Target, an OmpR/PhoB-type domain-containing protein from Rhodanobacteraceae: MPRSELDEHWFYQCDDIIVDPHAHRLERAGRDRPLEPKAYAVLLTLLEQAGDVVDKTTLLDTAWGHRHVTPGVLAHAISQLRQALGDSALHPRYIATVHTIGYRFIGKVHRRPRFAPAWLRAPGDALIRP

Starting nanobody: QVQLQESGGGLVQAGGSLRLSCTTSGFTSSSATDSWFRQAPGEEREFVGAIKAVLGWTDYADSVKGRFTISRDNAKNTFYLQMNSLKTEDTAVYYCAKKVPRRQGGVIKQKYYWGQGTQVTVSS

Computed backbone of the complex, before any changes:
């Protein structure tokens, strides 16, 4: 059985923050928090690389691609993310600025399966792939 | 480990169509950009078009807009270049590429991975 048919749908969890990459949804404190598509793409990149610094060029390229954009669009996206996450630039809990380099997601991130075949699930525990 | 393989190249008459495929393996990033480039003899490699993994957003070189279309099939780990209304100027080796974030020197930066290329020849 192809691996992609098992545990294809993952979500990220950090505190009361839930991010579902498949559904393109962000929830915080149980409420949906809409984001512009570019900000969402930045968030997904940071979560995938949680704990590591992602440089500005990589974030710009991932979300905006080959288009000519100003550096301000990334700062705007980060500001939107901080608002949606209830975060602060001055005392970040989730997104830290690494001056001159880029940004880092500093919250503790868990990857959890959204669903799995019934034969794979265990009672009472979150379904986390080995 | 990481592999990209083009297929679908060949000889076609001007005005015809051709579909290139790029089958990939060993990639796990949802942040990848899937791209096509081409290189004619004696020329620099030039950008043809790209599609973003997350947003599905596409971008094309002016010379191919309206004639070429990039698409993806995530279930098959394959992306495509549909080339219509081909011109002799489109004759080139076509390369697929995948651009993904990777750790380099303690910082996550973009890295390109390239296929071997497939020849497309458009005869008049």
């Amino acid at each position: 059985m192809p691996r992609s048919e098992l545990d294809e749908h993952w979500f990220y969890q950090c505190d009361d923050i839930i991010v579902d990459p498949h559904a393109h949804r962000l929830e915080r404190a149980g409420r949906d928090r809409p984001l512009e598509p570019k900000a969402y793409a930045v968030l997904l990149t940071l979560l995938e690389q949680a704990g590591d610094v992602v440089d500005k060029t990589t974030l710009l390229d991932t979300a905006w691609g080959h288009r000519h954009v100003t550096p301000g669009v990334l700062a705007h996206a980060i500001s939107q993310l901080r608002q949606a996450l209830g975060d602060s630039a001055l005392h970040p809990r989730y997104i830290a600025t690494v001056h001159t380099i880029g940004y880092r997601f500093i919250g503790k991130v868990h990857r959890r399966p959204r669903f799995a075949p019934a034969w794979l699930r265990a009672p009472g525990d979150a379904l986390i792939r080995p | 480990q990481v592999q990209l393989q083009e297929s679908g190249g060949g000889l076609v008459q001007a005005g015809g169509s051709l579909r290139l495929s790029c089958t990939t393996s060993g990639f796990t990033s949802s942040s990848a950009t899937d791209s096509w480039f081409r290189q004619a003899p004696g020329e620099e490699r030039e950008f043809v078009g790209a599609i973003k993994a997350v947003l599905g957003w596409t971008d094309y070189a002016d010379s191919v807009k309206g004639r070429f279309t990039i698409s993806r099939d995530n279930a098959k780990n394959t992306f495509y270049l549909q080339m219509n209304s081909l011109k002799t100027e489109d004759t080139a080796v076509y390369y697929c590429a995948k651009k993904v974030p990777r750790r380099q020197g303690g910082v996550i930066k973009q890295k390109y991975y390239w296929g071997q290329g497939t020849q497309v020849t458009v005869s008049s």

The site centres on the target's helical residues from P37 to Q49 and from T58 to W64, with the D52–D55 loop between them. The binder's CDR1 hydrogen-bonds to target E48, and CDR2 rests against target A41, L44 and T62. In CDR3, I108 pairs its backbone with target V53 and D55, while K99 and R103 form salt bridges with target D61 and D52. Numbering is sequential along each chain and follows no antibody scheme.

All structures and outcomes here are computed rather than measured, so real binding may differ. Each design makes one replacement in the baseline, the best design so far.

## Design 1: Q110→P

Problem: What does Q110→P do in the binder's CDR3?

Solution: Predicted binding is essentially unchanged. Glutamine lies against target T58 and D61 and hydrogen-bonds to T58 and T62. Proline gives up those bonds but packs against target T57 and T58, which may compensate. The starting nanobody remains the baseline.

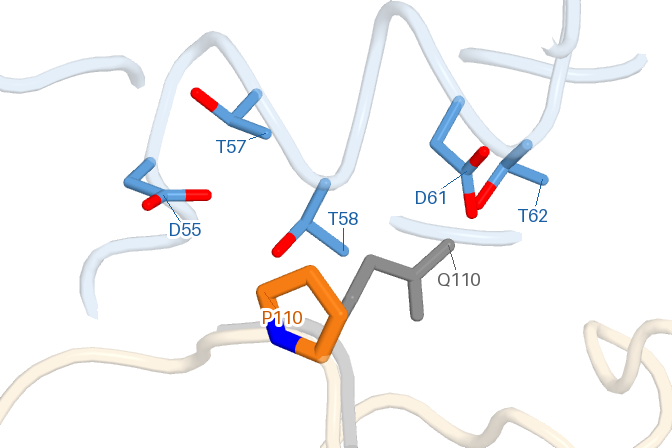
Q110→P near target T57, T58, D61 and T62, with the old side chain gray, the new one orange and target residues blue. In every panel, a dashed line is a polar contact in that particular model; the text counts only contacts that most of the models share.

## Design 2: W57→D

Problem: How does W57→D in CDR2 fare?

Solution: It is predicted to strengthen binding. The bulky tryptophan only grazes target K38, W64 and R67, whereas aspartate forms a salt bridge with K38, the likely source of the gain. Elsewhere, binder V54 gains contact with target A41, and binder Q110 loses its bond to target T62. This becomes the baseline.

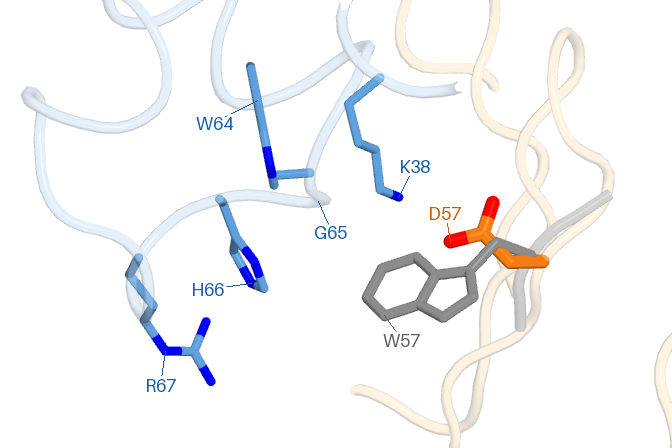
W57→D beside target K38, W64 and R67.

## Design 3: S31→V

Problem: What follows from S31→V in CDR1?

Solution: Predicted binding is greatly improved. Serine hydrogen-bonds to target E48, while valine instead settles against target L44 and T45. Covering this helix surface with a small, branched side chain appears to be worth much more than the lost bond. V31 joins D57 in the baseline.

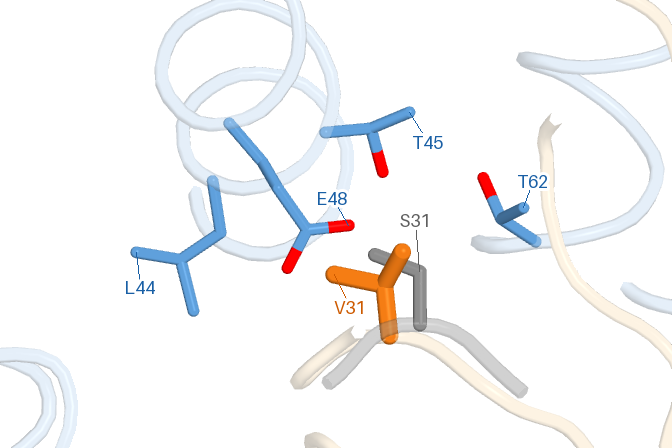
S31→V with target L44, T45 and E48.

## Design 4: K109→A

Problem: What is the effect of K109→A in CDR3?

Solution: Predicted binding is reduced, so K109 stays. Both side chains merely brush target D55 and T58, and their own contacts do not explain the result. Neighbouring binder V107 loses its packing against target D55 and I101, which suggests an indirect effect on the loop.

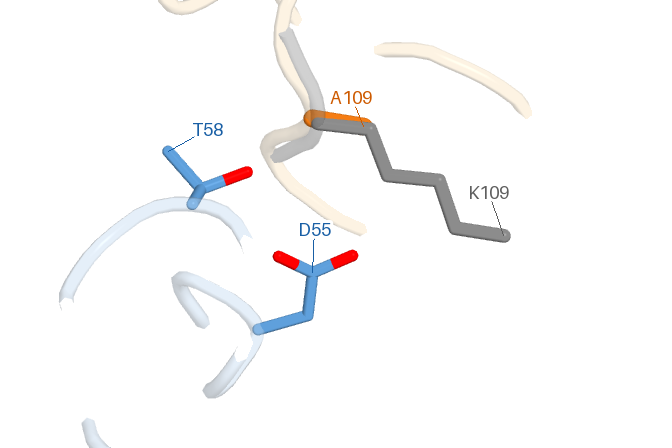
K109→A near target D55 and T58.

## Design 5: K99→Y

Problem: How does the interface respond to K99→Y in CDR3?

Solution: The replacement is predicted to weaken binding. Lysine forms a salt bridge with target D61, but tyrosine finds no lasting contact, and binder Q110 also loses a hydrogen bond it makes to D61 in this baseline. That acidic residue probably favors a positive partner. K99 is kept.

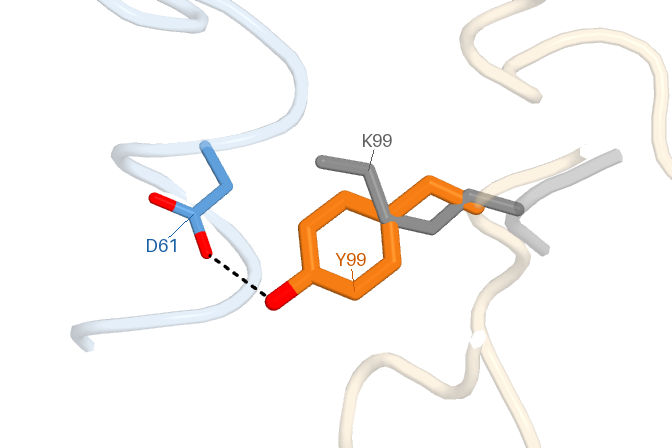
K99→Y beside target D61.

## Design 6: K109→Q

Problem: What happens with K109→Q in CDR3?

Solution: Predicted binding stays about level, and the baseline stands. Like lysine, glutamine only skims target D55 and T58. Since glutamine is tolerated where alanine is not, a long polar side chain may matter more here than a positive charge.

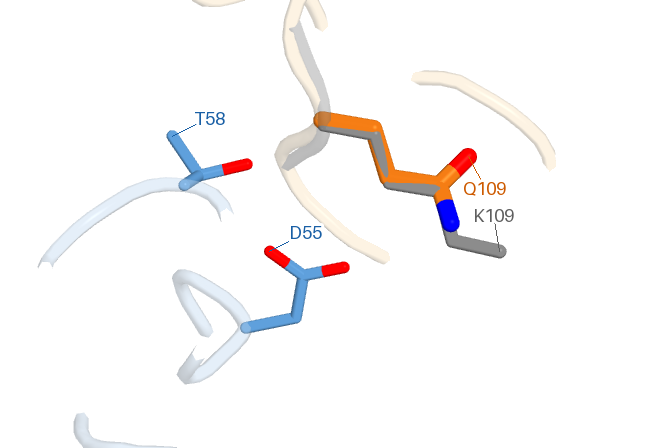
K109→Q with target D55 and T58.

## Design 7: Q110→S

Problem: What comes of Q110→S in CDR3?

Solution: There is little change in predicted binding. Serine keeps the backbone hydrogen bond to target T58 but loses glutamine's packing and its bond to target D61. Binder K52 also loses a bond to the D61 backbone. These contacts seem to add little, and Q110 stays.

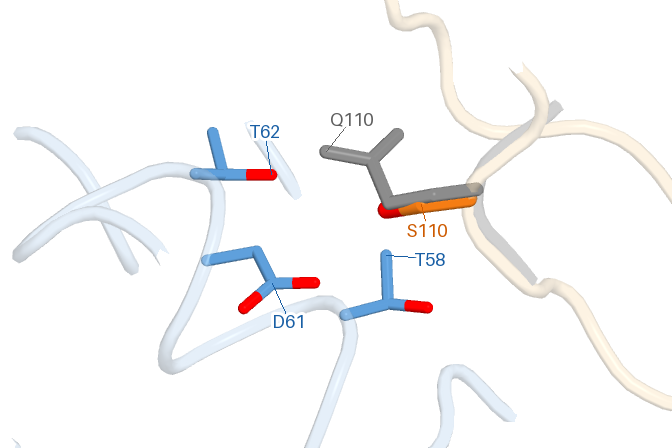
Q110→S near target T58, D61 and T62.

## Design 8: L55→G

Problem: How does L55→G in CDR2 compare with the baseline?

Solution: Predicted binding is about the same. Leucine rests on target P37 and K38, while glycine hardly reaches target H24. Binder V54 also loses its bond to H24 and its contact with target L44. The contacts do not explain why these losses cost so little. L55 is retained.

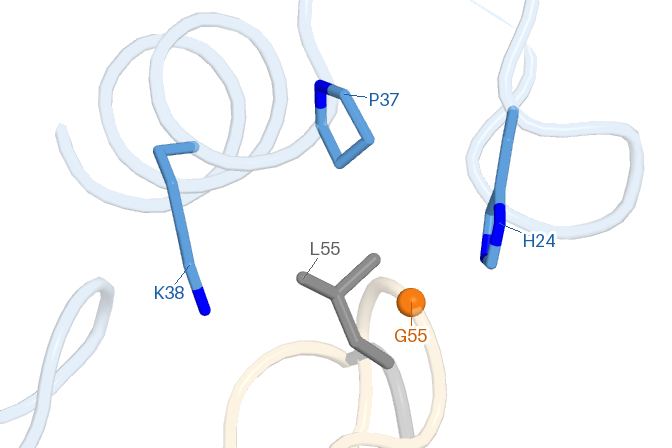
L55→G with target H24, P37 and K38.

## Design 9: T28→N

Problem: What does T28→N do in CDR1?

Solution: It leaves predicted binding roughly unchanged. Threonine has only a glancing contact with target E48, and asparagine adds an equally faint one with target R111. The position seems too peripheral for this exchange to matter, and T28 stays.

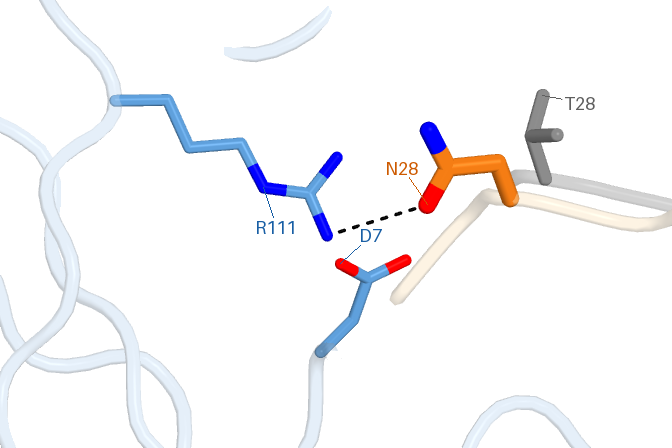
T28→N with target D7 and R111.

## Design 10: V54→D

Problem: What is the result of V54→D in CDR2?

Solution: Predicted binding is reduced. Aspartate preserves the backbone hydrogen bond to target H24 but loses valine's packing against target Y40, A41 and L44. A charged group is probably costly on this hydrophobic patch. A salt bridge between binder D59 and target R67 also disappears. The baseline keeps V54.

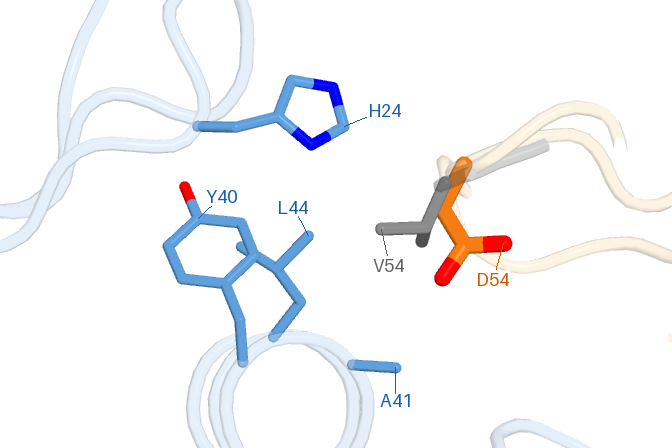
V54→D beside target H24, Y40, A41 and L44.

## Design 11: V107→I

Problem: How does V107→I in CDR3 turn out?

Solution: Predicted binding holds steady. Both branched side chains lie against target D55 and I101, and isoleucine's extra carbon finds no new partner. V107 remains.

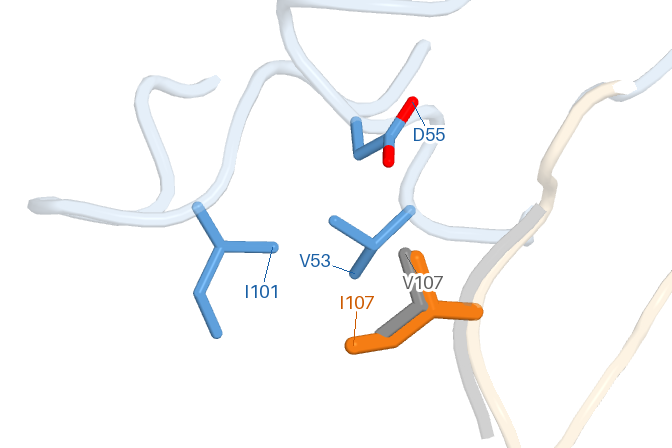
V107→I near target V53, D55 and I101.

## Design 12: V31→Y

Problem: What happens with V31→Y in CDR1?

Solution: It is predicted to weaken binding sharply, so V31 stays. Tyrosine hydrogen-bonds to target Y12 and packs against L44 and E48, but gives up valine's contact with T45. Binder S30, K52 and V54 lose hydrogen bonds to target E48, D61 and H24, respectively, and K52 comes close to the like charge of target K38. Although binder K99 gains packing against D61, the ring seems too large to fit without disturbing the wider interface.

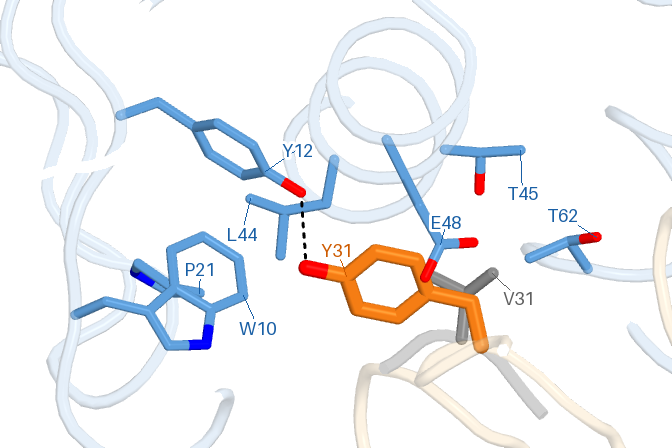
V31→Y among target Y12, L44, T45 and E48.

## Design 13: S30→I

Problem: What is the effect of S30→I in CDR1?

Solution: Predicted binding is improved. Serine touches target W10 and bonds to target E48 through both side chain and backbone. Isoleucine keeps the backbone bond and spreads across target W10, Y12 and P21, whose rings plausibly suit a larger hydrophobic partner. I30 enters the baseline.

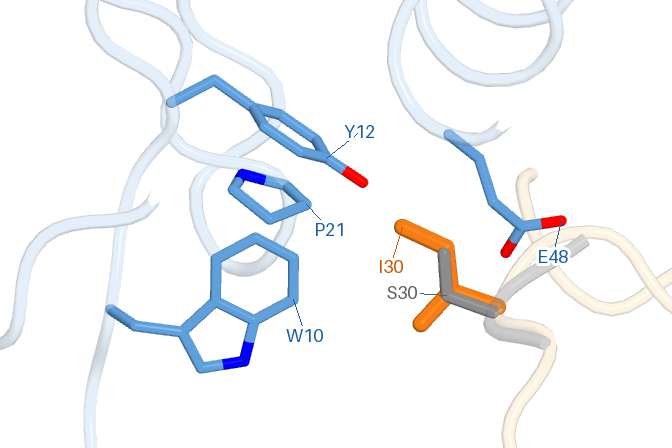
S30→I with target W10, Y12, P21 and E48.

## Design 14: V31→T

Problem: How does V31→T in CDR1 fare?

Solution: Predicted binding is about unchanged. Threonine preserves valine's packing against target L44 and T45 and adds packing and a hydrogen bond with E48, while binder D59 gains contact with target H66. The compact, branched shape shared by valine and threonine appears to be what counts. V31 is kept.

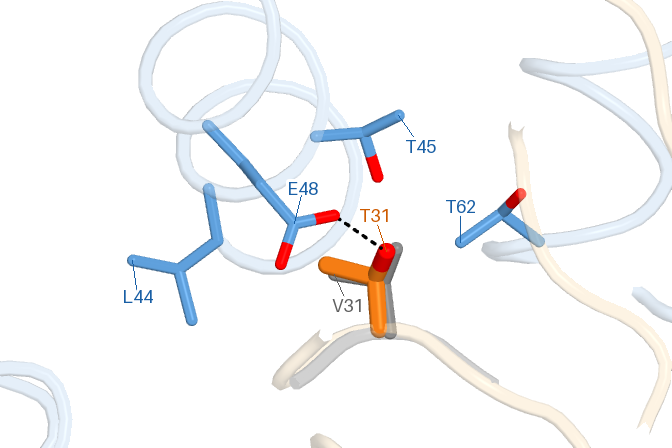
V31→T beside target L44, T45 and E48.

## Design 15: Q110→S

Problem: What does Q110→S do now that the baseline carries I30?

Solution: Again, predicted binding hardly moves. Of glutamine's contacts with target T58 and D61, serine keeps only the backbone bond to T58. Binder P101 and I108 also lose contacts with T58, at no evident cost. The baseline stands.

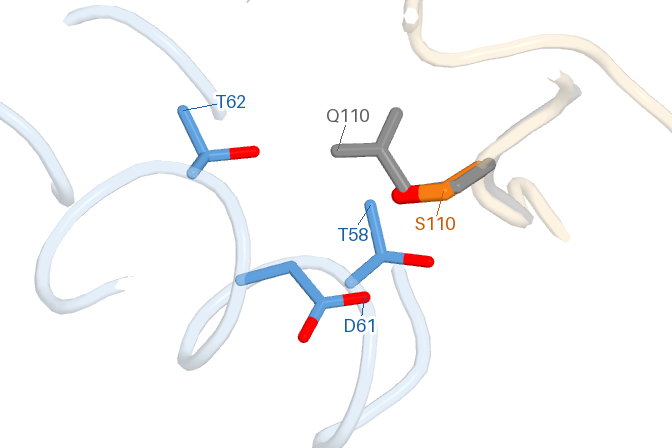
Q110→S with target T58, D61 and T62.

## Design 16: Q110→P

Problem: How does Q110→P behave in this baseline?

Solution: Predicted binding remains much the same. Proline rests against target T57 and T58 without glutamine's hydrogen bonds to T58 and D61, suggesting that even the backbone bond is dispensable. It is not carried forward.

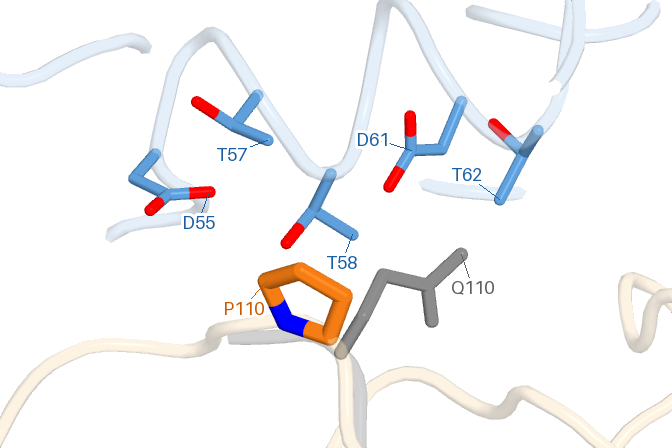
Q110→P near target T57, T58 and D61.

## Design 17: Q110→T

Problem: What follows from Q110→T in CDR3?

Solution: It makes no clear difference to predicted binding. Threonine keeps the packing and backbone bond with target T58 but loses contact with D61, and binder P101 no longer rests on T58. The position appears permissive, and Q110 stays.

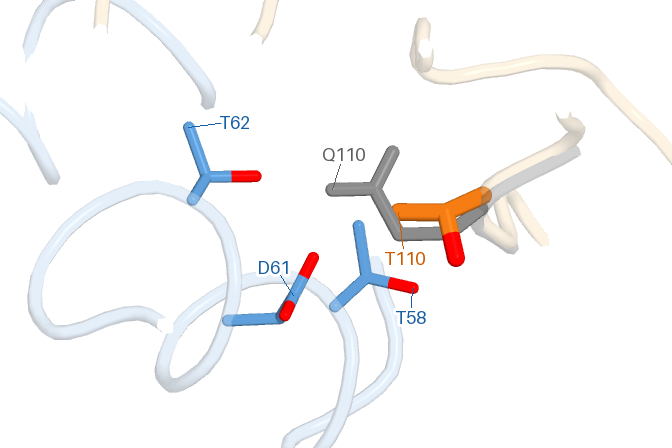
Q110→T beside target T58, D61 and T62.

## The best design

The best design carries S30→I/S31→V/W57→D, and its predicted binding is greatly improved over the start, with a confidently modelled interface.

Its sequence: QVQLQESGGGLVQAGGSLRLSCTTSGFTSIVATDSWFRQAPGEEREFVGAIKAVLGDTDYADSVKGRFTISRDNAKNTFYLQMNSLKTEDTAVYYCAKKVPRRQGGVIKQKYYWGQGTQVTVSS

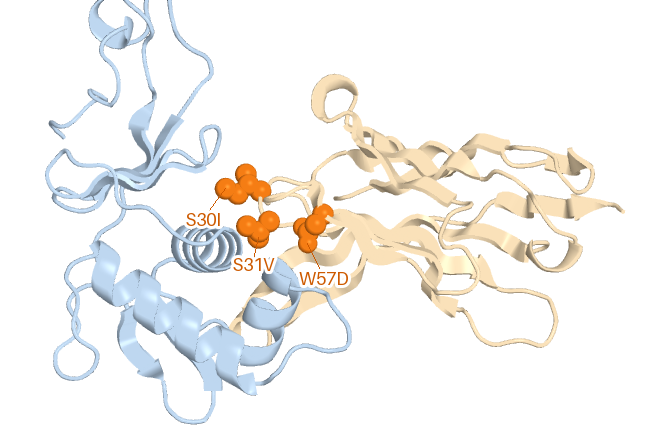
The whole final complex, with the target pale blue, the binder pale orange and the side chains of I30, V31 and D57 as orange spheres.

## What this target wants

The predictions favor close hydrophobic packing from CDR1 and CDR2. The largest gain comes at binder position 31, where a small branched residue, valine or threonine, fits against target L44 and T45. Isoleucine at binder position 30 covers target W10, Y12 and P21, and valine at 54 suits target Y40, A41 and L44.

They also favor complementary charges, with binder D57 facing target K38 and binder K99 facing target D61. Binder R103 and I108 engage the target's D52–D55 loop in both the starting and final models, though neither is tested by replacement. Binder positions 28, 55, 107 and 110 tolerate the replacements tried, without gain.

On the binder, the predictions argue against a bulky ring at 31, an acidic residue at 54, trading the positive charge at 99 for tyrosine, and shortening the long polar side chain at 109 to alanine.